# Mutating a minibinder against an Arachis EVE domain-containing protein

Target, an EVE domain-containing protein from Arachis: MYYLLKTEASEWSWEDQAANGGITKWDGVKNRQAQNYLKSMSLHDLCFFYHSGNKARRIVGVVTVVRQWYQEGDAGGAVDVKAVGEMRRPVDLKEIKGDPEMKGFALFRQPRLSVVPVPDHIWNKICALGGGYEGDAHAATTSSASPI

Starting minibinder: DPVTDFLRRASRHHDPSFSRSMVRFIRRNPGFLDYFERPPEEVDDEARARFAREPNGPQLLEEFRERLRRLRQ

In silico complex, binder last:
């Protein structure tokens, strides 16, 4: 299963994620259903990194789960994520919203949640819209394994 | 952005890296970044008092102490 993580860029941005030595404790998730989605993550699951806020609402990168959900005292639970790569082209919310294949996507049905699941067909469509991301299997297959 | 720049410099010495909550706290409290440049004995009591006001205060204080120790190695 794929997921999407929302963050306000003014508080925690893709640039921060990339600068922070690779591995980040994704804490501060207060909503109970969002915590349930964190609990559902497995090691190596991929998540879109989504900038929320007023200026540019867009998917800008991909992170991977490197530590499954753990309780952090009374503050709720967290996962640890590592930056995988930046989207080759950021995918704006408007592009996703206008696509009929996105019907039922939790990003729109549960707009208040900072953690939502992403079905395989939606993941694949968003990656196509953005031209993939750095470090994806398409890049490795295309660049190194495909002399044809 | 001076916080992102600090993270980049500090990450050379850290494993694990800063938590998302710590960075958000630093951004809401800009003077706090300077505490990482001062001796632990000068700032520990003041940092404890500041973190006590946060919902995850004990976790932030523990992380702050660990980061200070790591930065000085």
């Amino acid at each position: 299963m794929y997921y999407l993580l929302k963050t306000e860029a003014s508080e925690w941005s893709w640039e921060d994620q990339a600068a922070n030595g690779g591995i980040t404790k994704w804490d501060g998730v207060k909503n109970r259903q969002a915590q349930n989605y964190l609990k559902s993550m497995s090691l190596h699951d991929l998540c879109f990194f989504y900038h929320s806020g007023n200026k540019a609402r867009r998917i800008v990168g991909v992170v991977t789960v490197v530590r499954q959900w753990y309780q952090e005292g009374d503050a709720g639970g967290a996962v640890d994520v590592k930056a995988v790569g930046e989207m080759r082209r950021p995918v704006d919310l408007k592009e996703i919203k206008g696509d009929p294949e996105m019907k039922g996507f939790a990003l729109f049905r549960q707009p208040r949640l900072s953690v939502v699941p992403v079905p395989d067909h939606i993941w694949n469509k968003i990656c196509a819209l953005g031209g993939g991301y750095e470090g994806d299997a398409h890049a490795a297959t295309t660049s190194s394994a495909s002399p044809i | 952005d001076p916080v992102t720049d600090f993270l980049r410099r500090a990450s050379r010495h850290h494993d694990p890296s800063f938590s998302r909550s710590m960075v958000r706290f630093i951004r809401r409290n800009p003077g706090f970044l300077d505490y990482f440049e001062r001796p632990p004995e000068e700032v520990d009591d003041e940092a404890r008092a500041r973190f006590a006001r946060e919902p995850n205060g004990p976790q932030l204080l523990e992380e702050f102490r660990e980061r200070l120790r790591r930065l000085r190695q």

All structures here are computer models, and their effects on binding are predicted rather than measured.

## Arg50 to Tyr, Asn56 to Asp

In the starting binder, our first reference, Arg50 has no lasting target contact and loop residue Asn56 grazes target Ala75. Note that this pair is expected to weaken the complex. Tyr50 stays unengaged, while Asp56 forms a salt bridge with target Lys30. The contacts leave the decline unexplained.

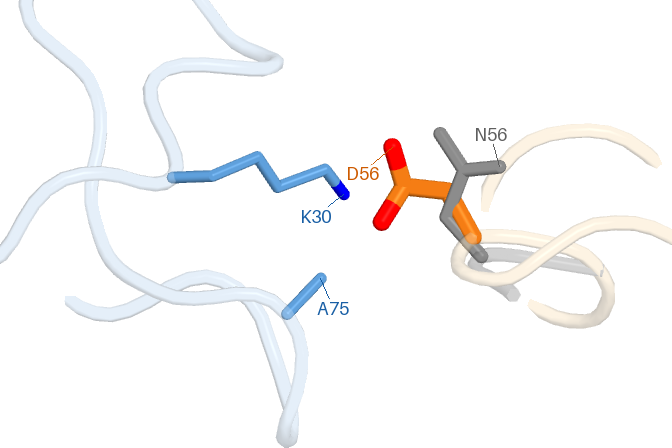
Binder Asn56 to Asp near target Lys30 and Ala75, with the old side chain gray, the new one orange and target residues blue. The close-ups each come from a single predicted structure, whose polar contacts are dashed; the discussion ignores those that don't recur across predictions.

## Leu7 to Glu, Phe18 to Gln

Binder Leu7, in helix 1, rests against target Asp16, Ala19 and Asn20, and the backbone of Phe18 hydrogen-bonds to that asparagine. In a word, the prediction is worse, and by a lot. The mutant cannot be placed reliably on the target. Both mutations remove hydrophobic side chains, and Glu7 may also repel Asp16.

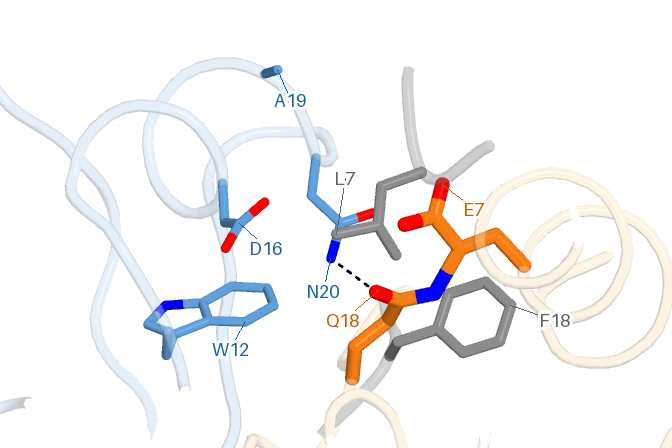
Binder Leu7 to Glu and Phe18 to Gln, with target Trp12, Asp16, Ala19 and Asn20.

## Arg8 to Tyr, Arg20 to Asn, Asn56 to Asp

Binder Arg8 touches target Ala19, and Asn56 grazes Ala75. Arg20, in helix 2, lies against target Trp12 and Trp26 and hydrogen-bonds to the backbones of Lys25 and Asp27. As modeled, the mutations appear to impair binding. Tyr8 keeps its contact and Asp56 again pairs with Lys30. Asn20 trades the Asp27 bond for one to Trp12, but probably covers the tryptophans less well than arginine's long side chain.

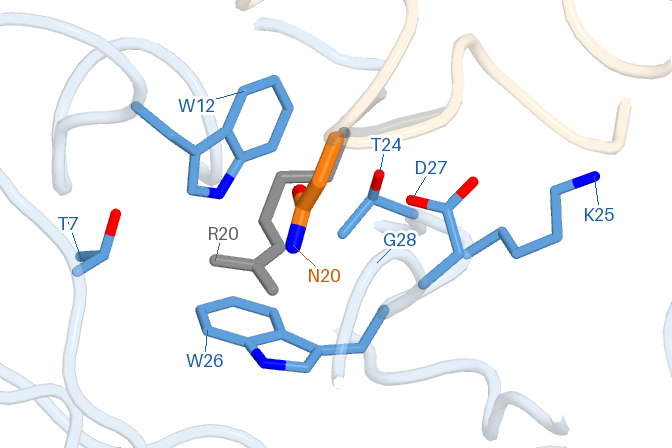
Binder Arg20 to Asn, with target Trp12, Lys25, Trp26 and Asp27.

## Asp1 to Asn, Leu7 to Tyr

Binder Asp1 sits near the like charge of target Asp16, while Leu7 contacts Asp16, Ala19 and Asn20. Relative to the reference, this mutant is predicted to strongly disfavor complex formation. No dependable binding arrangement emerges. Removing a repulsion should help, so I suspect tyrosine is too bulky for leucine's place.

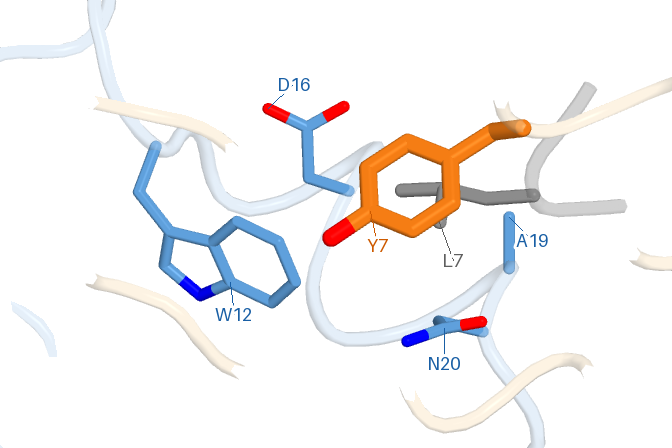
Binder Leu7 to Tyr, with target Trp12, Asp16, Ala19 and Asn20.

## Pro16 to Met, Arg50 to Leu, Gln59 to Ala

Binder Pro16 and Arg50 lack persistent target contacts, and Gln59, in helix 5, leans on target Glu72. These mutations are expected to strengthen the complex greatly, and the mutant becomes the reference. Met16 and Leu50 remain unengaged, and Ala59 only brushes Glu72. The benefit may lie within the binder, since leucine and alanine suit helices, but no single mutation can be credited.

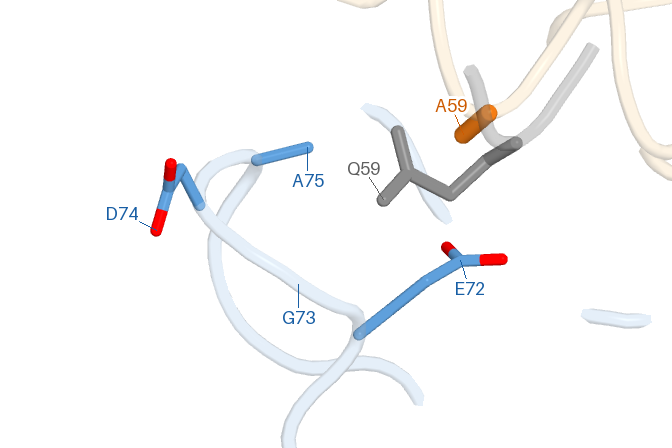
Binder Gln59 to Ala, with target Glu72 through Ala75.

## Ser11 to Ala, Val23 to Thr, Arg67 to Phe

Binder Ser11 now hydrogen-bonds to the backbone of target Gly21, Val23 meets Trp12, and Arg67 has no regular partner. I would sum up the prediction as much worse. Ala11 cannot make the bond, Phe67 finds no partner, and Leu7 loses target Ala19. Thr23 still meets Trp12, though its hydroxyl probably suits the ring less than valine's methyl.

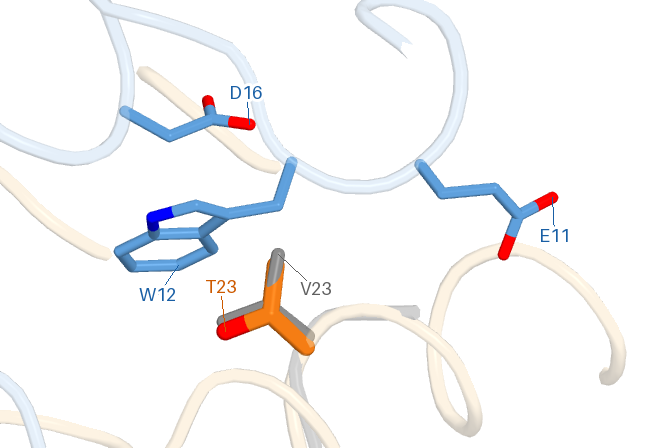
Binder Val23 to Thr, with target Glu11, Trp12 and Asp16.

## Thr4 to Ser, Arg20 to Gln, Arg28 to Asn

Binder Thr4 touches target Glu15 and hydrogen-bonds to Asp16, Arg20 spans the two tryptophans, and Arg28 pairs with Glu11. In the model, this combination severely impairs binding. Ser4 preserves both contacts, but Gln20 drops the bond to target Asp27 and Asn28 disengages. Losing two positive charges beside an acidic surface is a plausible cause.

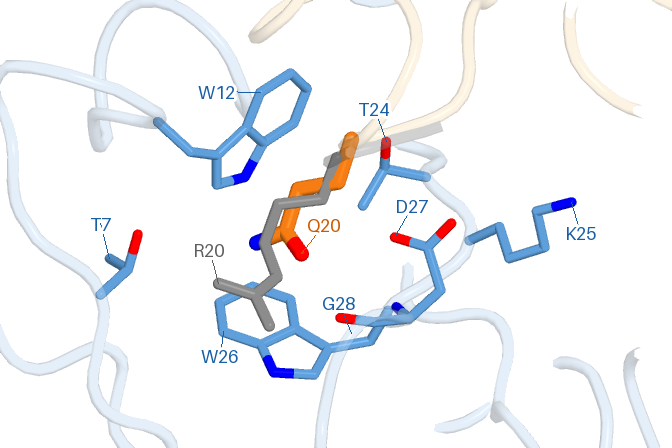
Binder Arg20 to Gln, with target Trp12, Lys25, Trp26 and Asp27.

## Arg8 to Phe, Arg20 to Ser, Ala59 to Asn

Binder Arg8 contacts target Ala19, Arg20 contacts both tryptophans, and Ala59 brushes Glu72. Against the reference, complex formation is predicted to be much less favorable. Phe8 scarcely reaches Ala19. Ser20 bonds to Asp27 but loses Trp26, presumably being too short, and Arg28 loses its salt bridge. Added contacts, including Asn59 against Glu72, apparently cannot compensate.

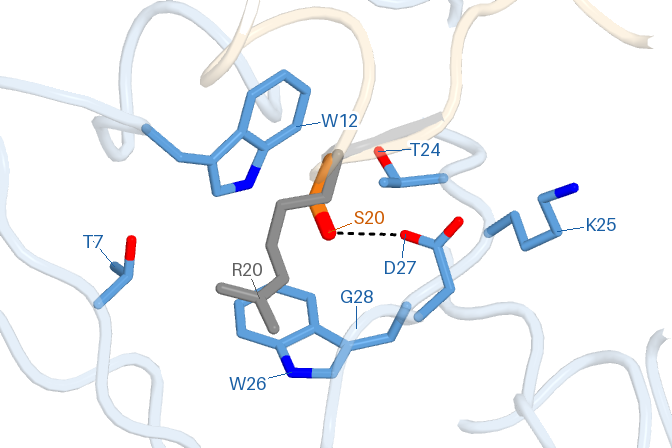
Binder Arg20 to Ser, with target Trp12, Lys25, Trp26 and Asp27.

## Arg8 to Lys, Ser17 to Thr, Arg27 to Met

Binder Arg8 meets target Ala19, while loop residue Ser17 touches Asn20 and bonds to the Ile23 backbone. Arg27 lies against target Glu11 and forms a salt bridge with Asp16. Expect a much weaker complex here. The binder shifts, bringing Lys8 to target Gly21 and Thr17 to Ile23 and Asp80, while Thr4 loses its contacts. Uncharged Met27 cannot keep the salt bridge, which may have anchored the original position.

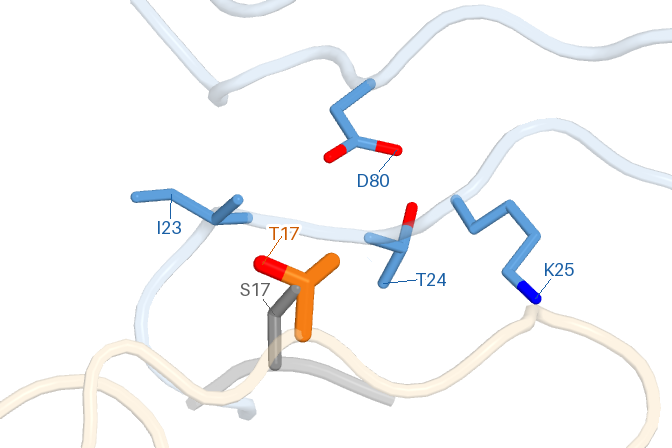
Binder Ser17 to Thr, the old binder overlaid on the new pose, with target Ile23, Thr24, Lys25 and Asp80.

## Leu7 to Tyr, Phe18 to Ile

Binder Leu7 nestles among target Trp12, Asp16, Ala19 and Asn20, and Phe18 bonds to Asn20 through its backbone. My short verdict on the prediction is considerably worse. Tyr7 only skims Asn20, the Ile18 backbone switches to target Lys25, and Thr4, Ser11 and Ser17 each lose a contact. Tyrosine again seems a poor fit, although Ile18 may share the blame.

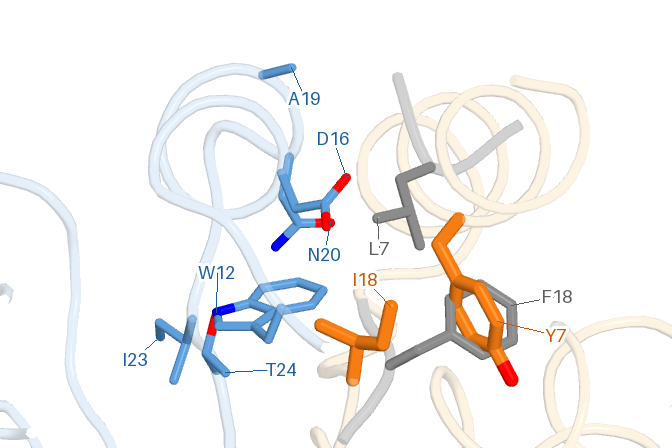
Binder Leu7 to Tyr and Phe18 to Ile, with target Trp12, Asp16, Ala19, Asn20, Ile23 and Thr24.

## Thr4 to Tyr, Ser11 to Arg

Binder Thr4 and Ser11 hydrogen-bond to target Asp16 and the Gly21 backbone, respectively. The modeled pair appears to impair binding substantially. Tyr4 touches target Glu15 and Ala19, and Arg11 touches Gly21, but both bonds disappear and Leu7 loses Asn20. This face of helix 1 probably needs its small hydroxyl side chains.

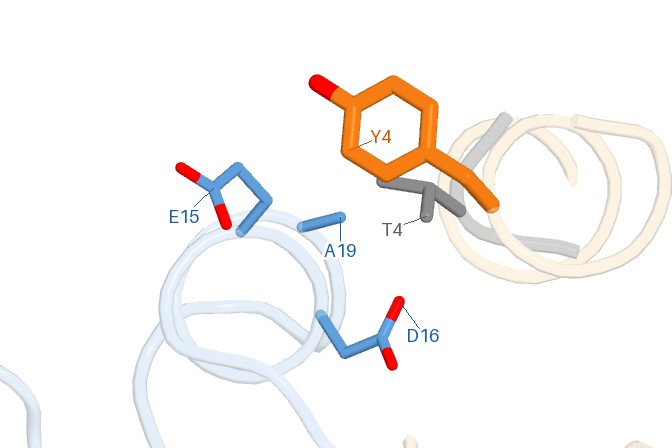
Binder Thr4 to Tyr, with target Glu15, Asp16 and Ala19.

## Arg12 to Ala, Asp44 to Glu

Neither binder Arg12, in helix 1, nor Asp44, in helix 4, consistently touches the target. Relative to the reference, the pair is predicted to strongly favor complex formation, so both mutations carry forward into a new reference. The replacements stay unengaged, yet the backbones of Phe18 and Arg20 gain bonds to target Thr24, while Thr4 leaves Glu15. The effect looks indirect, perhaps through steadier helices.

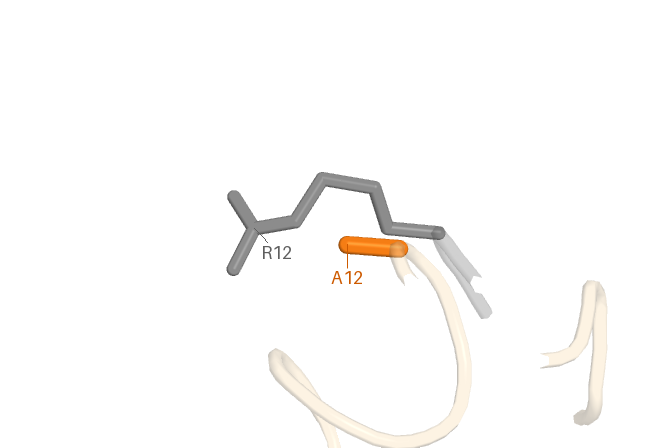
Binder Arg12 to Ala, with no target residue near enough to draw.

## Arg8 to His, Ser17 to Leu

Binder Arg8 rests on target Ala19, and Ser17 on Asn20. These mutations are expected to weaken the complex. Leu17 adds contact with target Ile23, but His8 hardly reaches Ala19. Reduced contact there, or crowding in the loop, could be responsible.

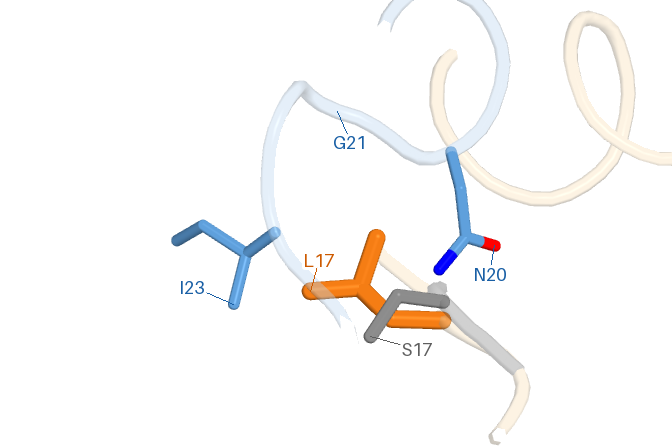
Binder Ser17 to Leu, with target Asn20, Gly21 and Ile23.

## Arg20 to Thr, Ala59 to Met

Binder Arg20 contacts both target tryptophans and bonds to Thr24, Lys25 and Asp27, while Ala59 now rests against Glu72. Put briefly, the prediction is markedly worse. Met59 keeps Glu72, and Thr20 keeps most contacts and adds a bond to Asp27. However, both backbone bonds to Thr24 vanish. Arginine's length and charge may matter more than an extra hydrogen bond.

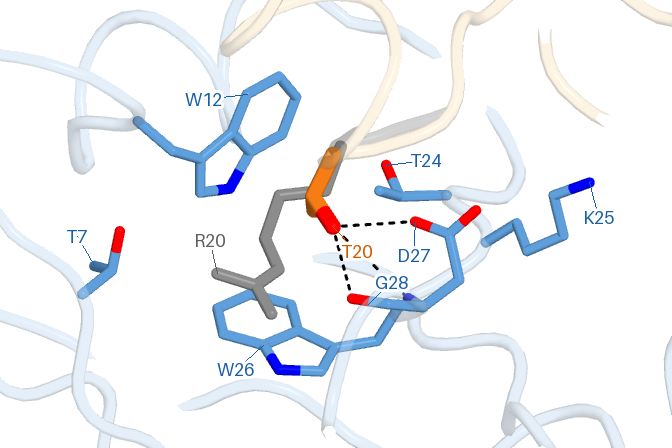
Binder Arg20 to Thr, with target Trp12 and Thr24 through Asp27.

## Arg8 to Trp, Arg27 to Asn

Binder Arg8 touches target Ala19, while Arg27 bonds to the Glu11 backbone and pairs with Asp16. Modeled binding suffers heavily, and the mutant's placement is too uncertain to read contacts from. Short, neutral Asn27 cannot supply a salt bridge, and bulky Trp8 may add to the problem.

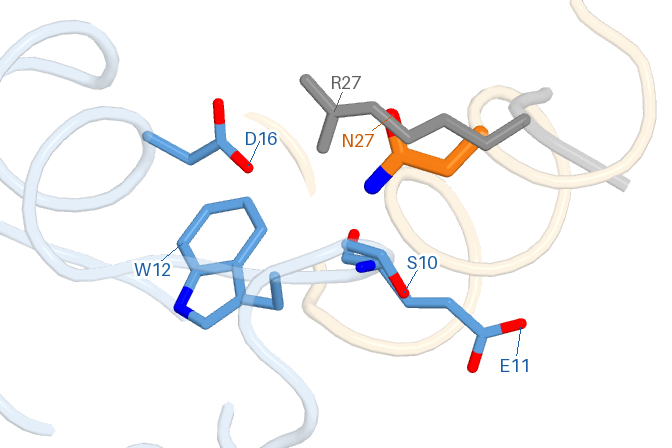
Binder Arg27 to Asn, overlaid on the reference pose, with target Ser10, Glu11, Trp12 and Asp16.

## Arg24 to Val, Pro55 to Glu

Binder Arg24 forms a salt bridge with target Glu11, and loop residue Pro55 skims Lys30 and Ala75. Compared with the reference, the mutant is predicted to disfavor complex formation. Val24 still touches Glu11, but the salt bridge and the Thr24 bonds go. Glu55 pairs with target Lys30, apparently a poor exchange.

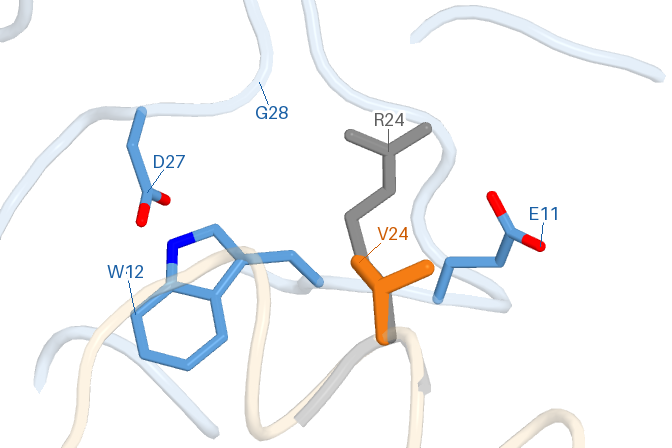
Binder Arg24 to Val, with target Glu11, Trp12, Asp27 and Gly28.

## What this target wants from a binder

The best design carries Arg12 to Ala, Pro16 to Met, Asp44 to Glu, Arg50 to Leu and Gln59 to Ala. It is predicted to bind far better than the starting binder, with a confidently modeled interface.

Final minibinder: DPVTDFLRRASAHHDMSFSRSMVRFIRRNPGFLDYFERPPEEVEDEARALFAREPNGPALLEEFRERLRRLRQ

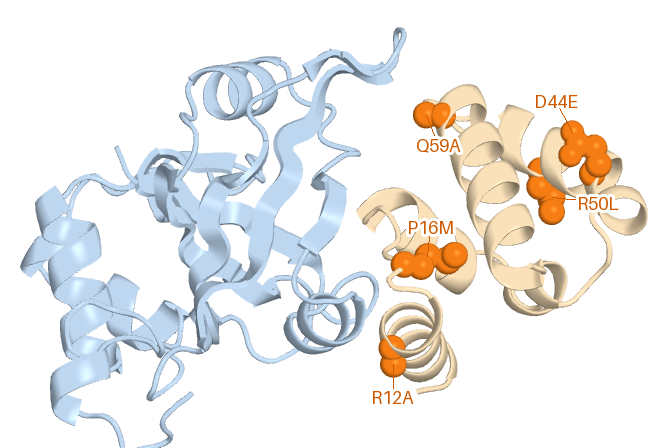
The final complex, with the target pale blue, the binder pale orange and mutated side chains as orange spheres.

Since every mutant combines mutations, preferences at single positions are inferences. In binder helix 2, the predictions favor Arg20 against target Trp12 and Trp26, nonpolar Val23 beside Trp12, and arginines at 24, 27 and 28 facing acidic Glu11 and Asp16. Binder Ser21, never mutated, hydrogen-bonds to target Asp27.

In helix 1, they favor a compact hydrophobic Leu7, small hydroxyl side chains at 4 and 11, and Arg8 against target Ala19. They also favor retaining loop residues Ser17 and Phe18, with the backbones of binder residues 18 and 20 bonding to target Thr24.

The models argue against bulky aromatics on the contact face of helix 1, shorter side chains at 20, and neutralizing the helix 2 arginines. A salt bridge to target Lys30 never accompanies an improvement. The predicted gains come from preserving the central contacts while changing positions at the edge of the interface or outside it.